Designing a minibinder against an Acidobacteriota diguanylate cyclase

An arginine on one of the target's strands stood out at this site, offering both a positive charge and a long hydrocarbon stem, with a second arginine nearby and polar and aromatic residues in the surrounding loops. The target was a diguanylate cyclase from Acidobacteriota, possibly just one domain of it, and the binder was a 90-residue helical miniprotein. All structures and outcomes here came from a prediction model, and none was measured in an assay.

Target sequence: MVASEITEIELDRDKLLREVAELVGAGLDRSEKIQKIADTVRLFGNYRWVGIYDVDEHQISVIAWSGIGAPAYPRFRVTQGLSGEAVRTRRTVISNDVANDPRYLTAFGNTQSEIIVPIIAEPGGPVIGTIDVESDQTDAFGNDDRLVLEECASLLAQL

Starting binder: HMTPEERRRLIRAYRENMSRLIRLRMEYVDRAEEEFEDLSELYELMDRWEERGAEFFASGETPSEAERERFLEDFKRDMDRLIEEMRRRQ

Structure prediction before any mutation:
């Protein structure tokens, strides 16, 4: 398929969420589910790179990724970067121009925007993971991305 | 008034310096995990040095290579001292 023949495809929130929910309920290992969910979010969301991380008291550690390659920092301190801010605030963090954002912990040299969504197992509980999505375009993430990824985080929290 | 290009250059330098601190911290964690079950004090010291690094490397002018090396050596000294103390308490 040549790039000129691809029509512009908008994010289909319902289709992506149905696929993720199906994987959550599948008869697969937890680690297989998480990897397939990373792939599904990347492919159906048309994202450049997706990582899913485990969060404990001290560290943030990658447990699955989909895209151009493994992140430069597969483990890092729970306080660091945009991920650390998402953990501390328990809220989604968007950086739509990382060239001007000192918080960005460089995973890929060509990243221009990043969104990080905390995974919280129960209301009021700790952050147990994050979904990390990166783009080589500035301003890649808006409210539709935030909402769909927050729903993905809610589904991932069931695992 | 700083141009956008100058600002991006300073941010890149800041992140490179913080990355050096991060890599060094992970070397300490990797070694300490083999020796100790509880690394809480080590992580607390690392957090204090991250705060110092954020202030030091963001202070408006990029530190010289010599200043950067002194900062990293001071960090190493504090980490080595704490690890020695942790060993004595085992």
């Amino acid at each position: 398929m040549v790039a000129s023949e691809i029509t512009e495809i908008e994010l289909d929130r319902d289709k992506l969420l149905r696929e993720v929910a199906e994987l959550v309920g599948a008869g697969l290992d937890r680690s297989e589910k998480i990897q397939k969910i990373a792939d599904t979010v990347r492919l159906f969301g048309n994202y450049r790179w997706v990582g899913i991380y485990d969060v404990d008291e001290h560290q943030i550690s990658v447990i699955a990724w989909s895209g151009i390659g493994a992140p430069a920092y597969p483990r890092f301190r729970v306080t660091q970067g945009l991920s650390g801010e998402a953990v501390r605030t328990r809220r989604t963090v968007i950086s739509n121009d990382v060239a001007n954002d000192p918080r960005y912990l460089t995973a890929f040299g060509n990243t221009q925007s990043e969104i990080i969504v905390p995974i919280i197992a129960e209301p009021g509980g700790p952050v147990i993971g994050t979904i990390d999505v990166e783009s080589d375009q500035t301003d890649a993430f808006g409210n539709d991305d935030r909402l769909v990824l927050e729903e993905c985080a809610s589904l991932l929290a069931q695992l | 008034h700083m141009t956008p290009e100058e600002r991006r250059r300073l941010i890149r330098a800041y992140r490179e310096n913080m990355s050096r601190l991060i890599r060094l911290r992970m070397e300490y964690v990797d070694r300490a995990e083999e020796e100790f079950e509880d690394l809480s004090e080590l992580y607390e010291l690392m957090d204090r040095w991250e705060e110092r690094g954020a202030e030091f490397f963001a202070s408006g002018e990029t530190p010289s290579e010599a200043e950067r090396e002194r900062f990293l050596e001071d960090f190493k000294r504090d980490m080595d001292r704490l690890i020695e103390e942790m060993r004595r308490r085992q």

In the starting model, the binder's first helix ran from the target's Val98 to Tyr104 loop, past Tyr73, to Arg75. Its second helix met the target's His58, Gln59, Arg77 and Gln80. Each variant was made from the best design so far and compared with it, and every substitution was in the binder.

1. Introduced into this binder, Asp47Glu was a predicted setback for binding. Asp47, on the second helix, had formed a salt bridge with the target's Arg77, while the variant could not be placed confidently on the target. Glutamate keeps the charge and adds one methylene, and no contacts were available to explain why that hurt here. The starting design stayed.

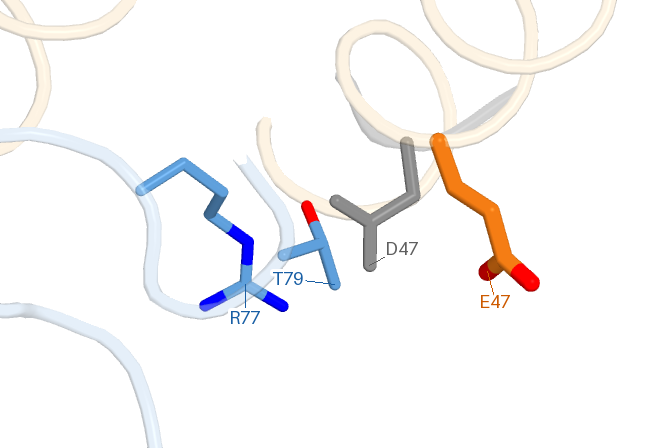
Asp47Glu, laid onto the earlier pose near Arg77 and Thr79, with the old side chain gray, the new one orange and target residues blue. Throughout, dashed lines are the polar contacts of just the one model drawn; some don't hold up in repeat predictions, and the text doesn't count them.

2. In the presence of Met26Ser, Val29Gln and Asp47Glu, predicted binding appeared diminished. On the first helix, Met26 had rested against the target's Arg75, and Val29 had grazed Gln59 and Arg75. Again no reliable placement emerged. Serine would give up methionine's hydrophobic reach, but Asp47Glu had already hurt alone, so the other substitutions could not be judged. None was kept.

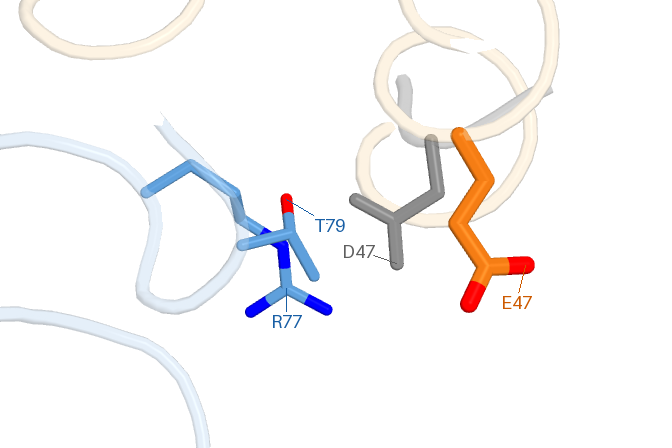
Asp47Glu from this variant, laid onto the earlier pose beside the target's Arg77 and Thr79.

3. For the Glu33Leu variant, the predicted strength of binding shrank. Glu33, on the first helix, had formed a salt bridge with the target's Arg75. Leucine cannot pair with a charge, and the model no longer settled on a binding position, suggesting that this bridge helped anchor the helix. Glu33 stayed.

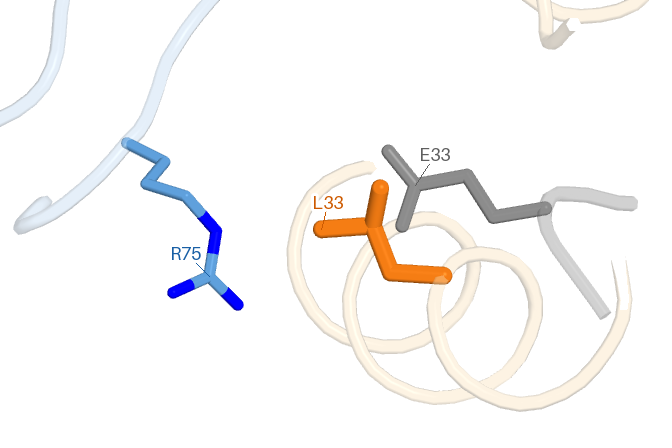
Glu33Leu beside the target's Arg75.

4. Asp30Glu was a neutral change for predicted binding. Asp30, about a turn from Glu33, had only brushed the target's Arg75, and the longer glutamate found no lasting partner. This acid seemed peripheral, and the substitution was not adopted.

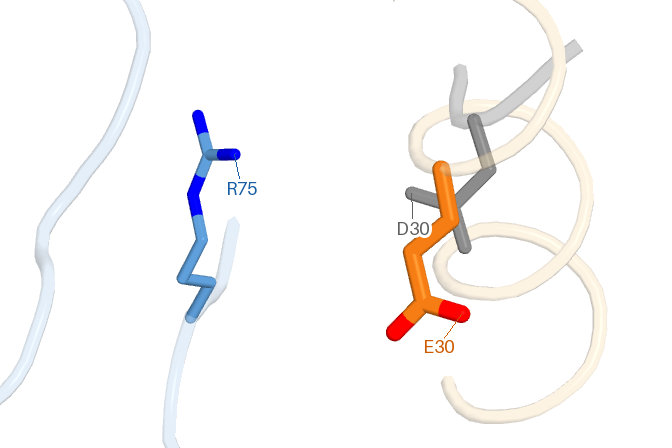
Asp30Glu near the target's Arg75.

5. With Arg15Gln, Ile22Thr and Asp30Glu together, modelled binding appeared enhanced. Gln15 retained the arginine's hydrogen bonds to the backbone of the target's Val98 and Asp101, though not its contact with Tyr104. An amide can donate such bonds without carrying a charge. Ile22 had lain against the target's Tyr73 and Gln80, whereas Thr22 touched Tyr73 and Leu105 and hydrogen-bonded to Gln80, suiting a partly polar patch. Glu30 still had no steady contact and had been neutral alone, so the gain probably came from one or both of the others. All three were carried forward.

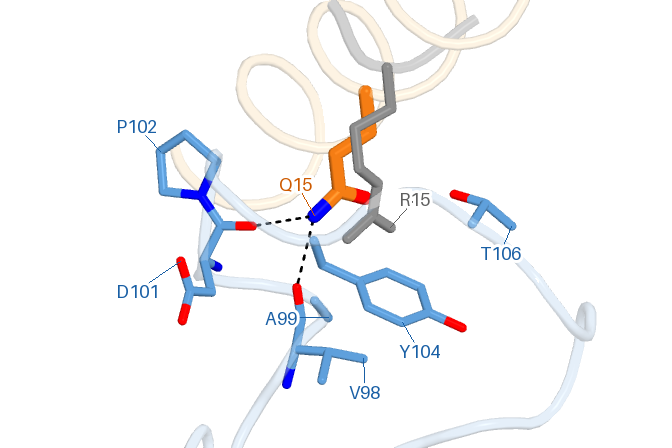
Arg15Gln among the target's Val98, Asp101, Pro102 and Tyr104.

6. For the Arg25Gln variant, the computed strength of binding grew. Arg25, on the first helix, had leaned against the target's Arg77 and Gln80, putting two positive charges close together. Gln25 hydrogen-bonded to Gln80 instead, so relief of that repulsion was the likely benefit. The binder's Gln15 also gained contact with the target's Tyr104, and its Glu50 with Gln80. This became the best design so far.

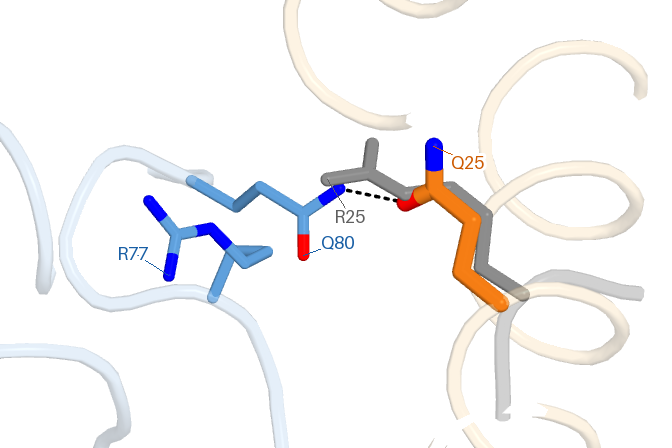
Arg25Gln beside the target's Arg77 and Gln80.

7. Introduced next, Glu50Leu was predicted to be neutral for binding. Glu50, on the second helix, had touched and hydrogen-bonded to the target's Gln80. Leucine nestled against Arg77 and Gln80, while the binder's Asp47 gained a hydrogen bond to the target's Thr79. These gains may have offset the lost bond. Glu50 was retained.

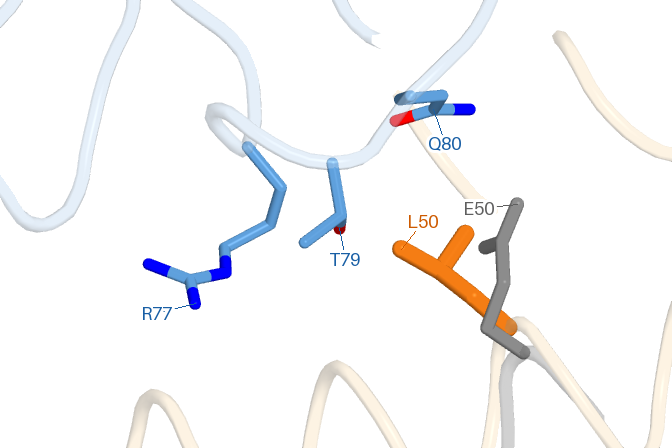
Glu50Leu with the target's Arg77, Thr79 and Gln80.

8. In the presence of Asp47Glu and Gly53Ala, predicted binding appeared enhanced. Glu47 only skimmed the target's Arg77, but the binder's Glu50 took over the salt bridge, giving up its packing against Gln80. The binder's Tyr43 also gained a hydrogen bond to the target's Gln59. Position 53 made no steady contact before or after, though alanine favors a helix more than glycine does and may have steadied the second one. Since Asp47Glu had hurt the starting design, its effect seemed to depend on context, and neither substitution could take sole credit. Both were kept.

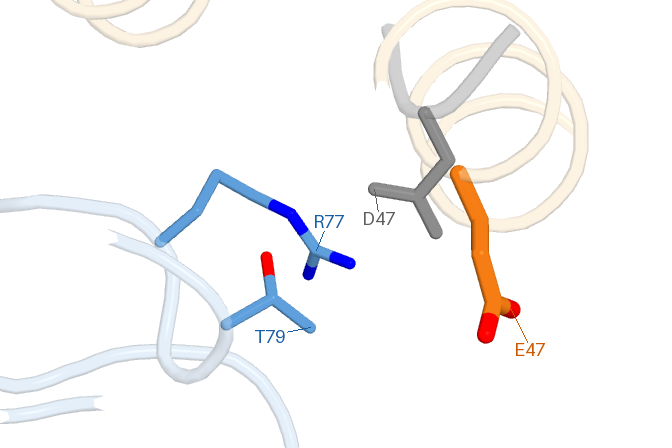
Asp47Glu beside the target's Arg77 and Thr79.

9. For the variant with Ile11Leu and Arg23Phe, the expected strength of binding fell. Leu11 kept isoleucine's contact with the target's Asn100 and added Pro102. Arg23 had lain against the target's Tyr73, but phenylalanine made no stable contact, and the binder's Thr22 lost that ring too. The losses around Tyr73 seemed the likelier cause, although neither substitution was tested alone. Both were dropped.

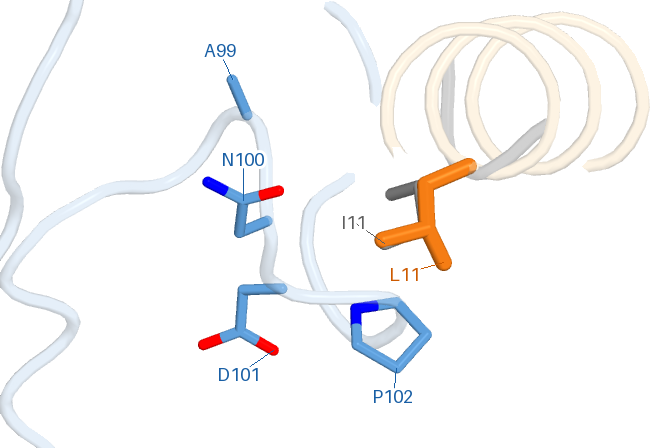
Ile11Leu near the target's Asn100 and Pro102.

10. Together, Arg8Ser and Glu16Gln were a neutral change for modelled binding. Early in the first helix, Arg8 had been in marginal contact with the target's Asp97, Ala99 and Asn100, and serine made a hydrogen bond to Asn100. Glu16 had had no steady partner, and glutamine just reached the target's Thr106. Such edge contacts may have gained little over bonding to water. Neither substitution was kept.

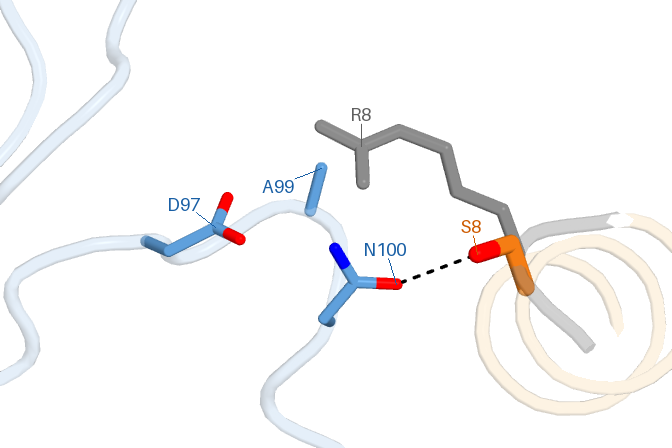
Arg8Ser near the target's Asp97, Ala99 and Asn100.

11. With Arg23Lys, predicted binding appeared unaffected. Lysine made only glancing contact with the target's Tyr73, where arginine had rested, while the binder's Thr22 gained contact with the target's Leu105. Another long, positive side chain was apparently tolerated despite the looser fit. Arg23 stayed.

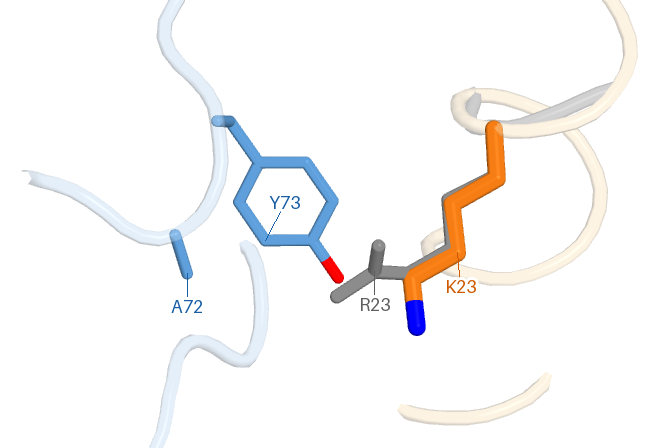
Arg23Lys beside the target's Ala72 and Tyr73.

12. For the variant with Val29Pro and Glu47Gln, the computed strength of binding shrank sharply. Both positions touched the target only lightly before and after, 29 at Arg75 and 47 at Arg77. Elsewhere, the binder's Met26 traded the target's Phe76 for Pro74, Gln15 lost Tyr104, and Ser19 lost a hydrogen bond to the Thr106 backbone. New contacts from the binder's Thr22 and Gln25 did not compensate. Proline may have distorted the first helix, while glutamine removed a negative charge near Arg77, and this variant could not separate the two effects. Both were discarded.

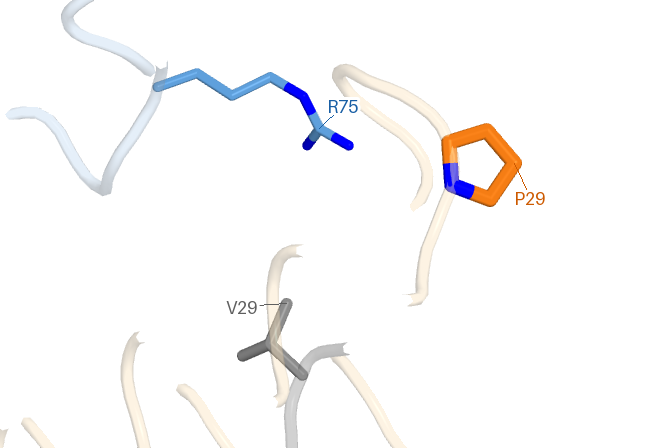
Val29Pro near the target's Arg75, with the old binder laid onto the new pose.

13. Introduced into this binder, Tyr14Val was a predicted improvement for binding. Both side chains sat against the target's Pro102, so a small hydrophobic group apparently sufficed there. The binder's Thr22 gained contact with the target's Leu105, while Gln15 lost Tyr104 and Ser19 lost its bond to the Thr106 backbone. Those shifts did not clearly explain the gain. Val14 was carried forward.

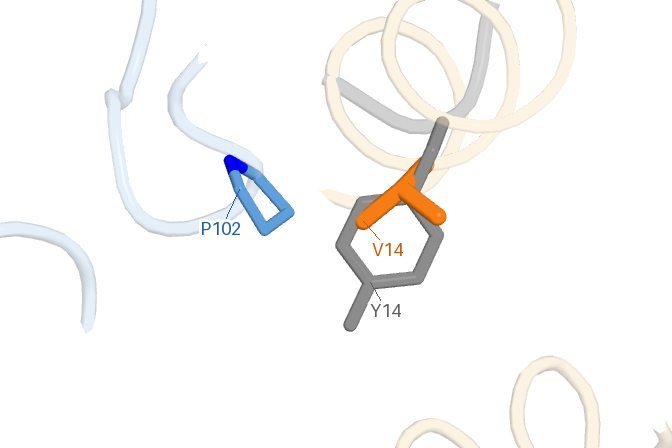
Tyr14Val against the target's Pro102.

14. In the presence of Val29Pro alone, modelled binding appeared greatly diminished. Valine had only grazed the target's Gln59 and Arg75, and proline made no steady contact. The binder's Glu33 lost its salt bridge to Arg75, Met26 came away from that arginine, and Tyr43 left the target's His58. New contacts, including a bridge from the binder's Glu30 to Arg75, did not make up for this. Proline lacks the backbone NH needed for helical hydrogen bonding, so it probably displaced the neighboring side chains by bending the helix. Val29 stayed.

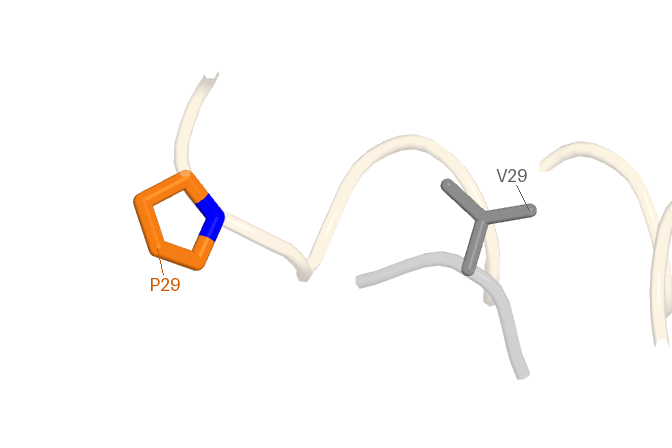
Val29Pro, with the old binder laid onto the new pose and no target residue close enough to draw.

15. For the Glu50Gln variant, the predicted strength of binding dropped steeply. Glu50 had formed a salt bridge with the target's Arg77 and both touched and hydrogen-bonded to Thr79. With the similarly shaped but uncharged glutamine, no dependable complex emerged. Leucine had been tolerated here while Asp47 supplied the bridge, so the charge probably became important once Glu50 took on that role. Glu50 was retained.

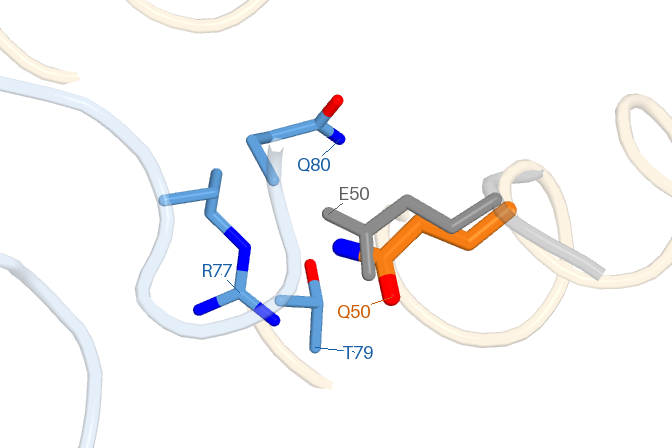
Glu50Gln, laid onto the earlier pose near the target's Arg77, Thr79 and Gln80.

The best design overall was variant 13, carrying Tyr14Val, Arg15Gln, Ile22Thr, Arg25Gln, Asp30Glu, Asp47Glu and Gly53Ala. It was predicted to bind far better than the start, with a confidently modelled interface.

Final binder: HMTPEERRRLIRAVQENMSRLTRLQMEYVERAEEEFEDLSELYELMERWEERAAEFFASGETPSEAERERFLEDFKRDMDRLIEEMRRRQ

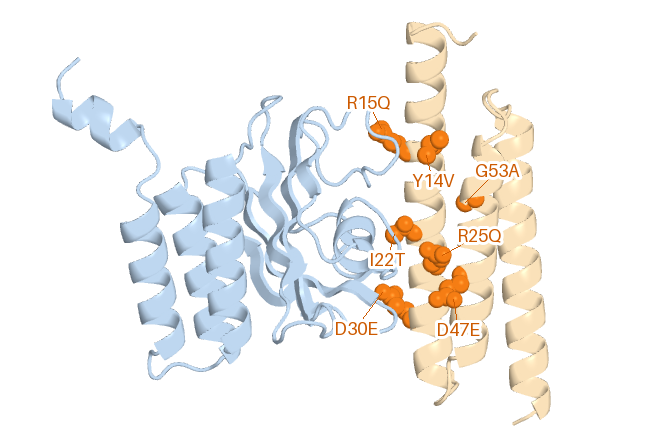
The whole final complex, with the target pale blue, the binder pale orange and side chains that differ from the start as orange spheres.

For this target, the predictions favored acids facing both arginines. In the final model, the binder's Glu33 paired with the target's Arg75, and Glu47 and Glu50 paired with Arg77. The binder's Met26, Tyr43 and Met46 supplied packing around those charges, with a neutral amide at position 25. Farther along the first helix, the favored design had a small polar residue at 22 and a long basic one at 23 beside the target's Tyr73, a hydrogen-bond donor at 15 for the Val98 and Asp101 backbone, and compact hydrophobic residues at 11 and 14 against Pro102. The predictions argued against a positive charge beside the target's Arg77, against neutralizing an acid that holds either arginine, and against proline in the middle of the binder's first helix.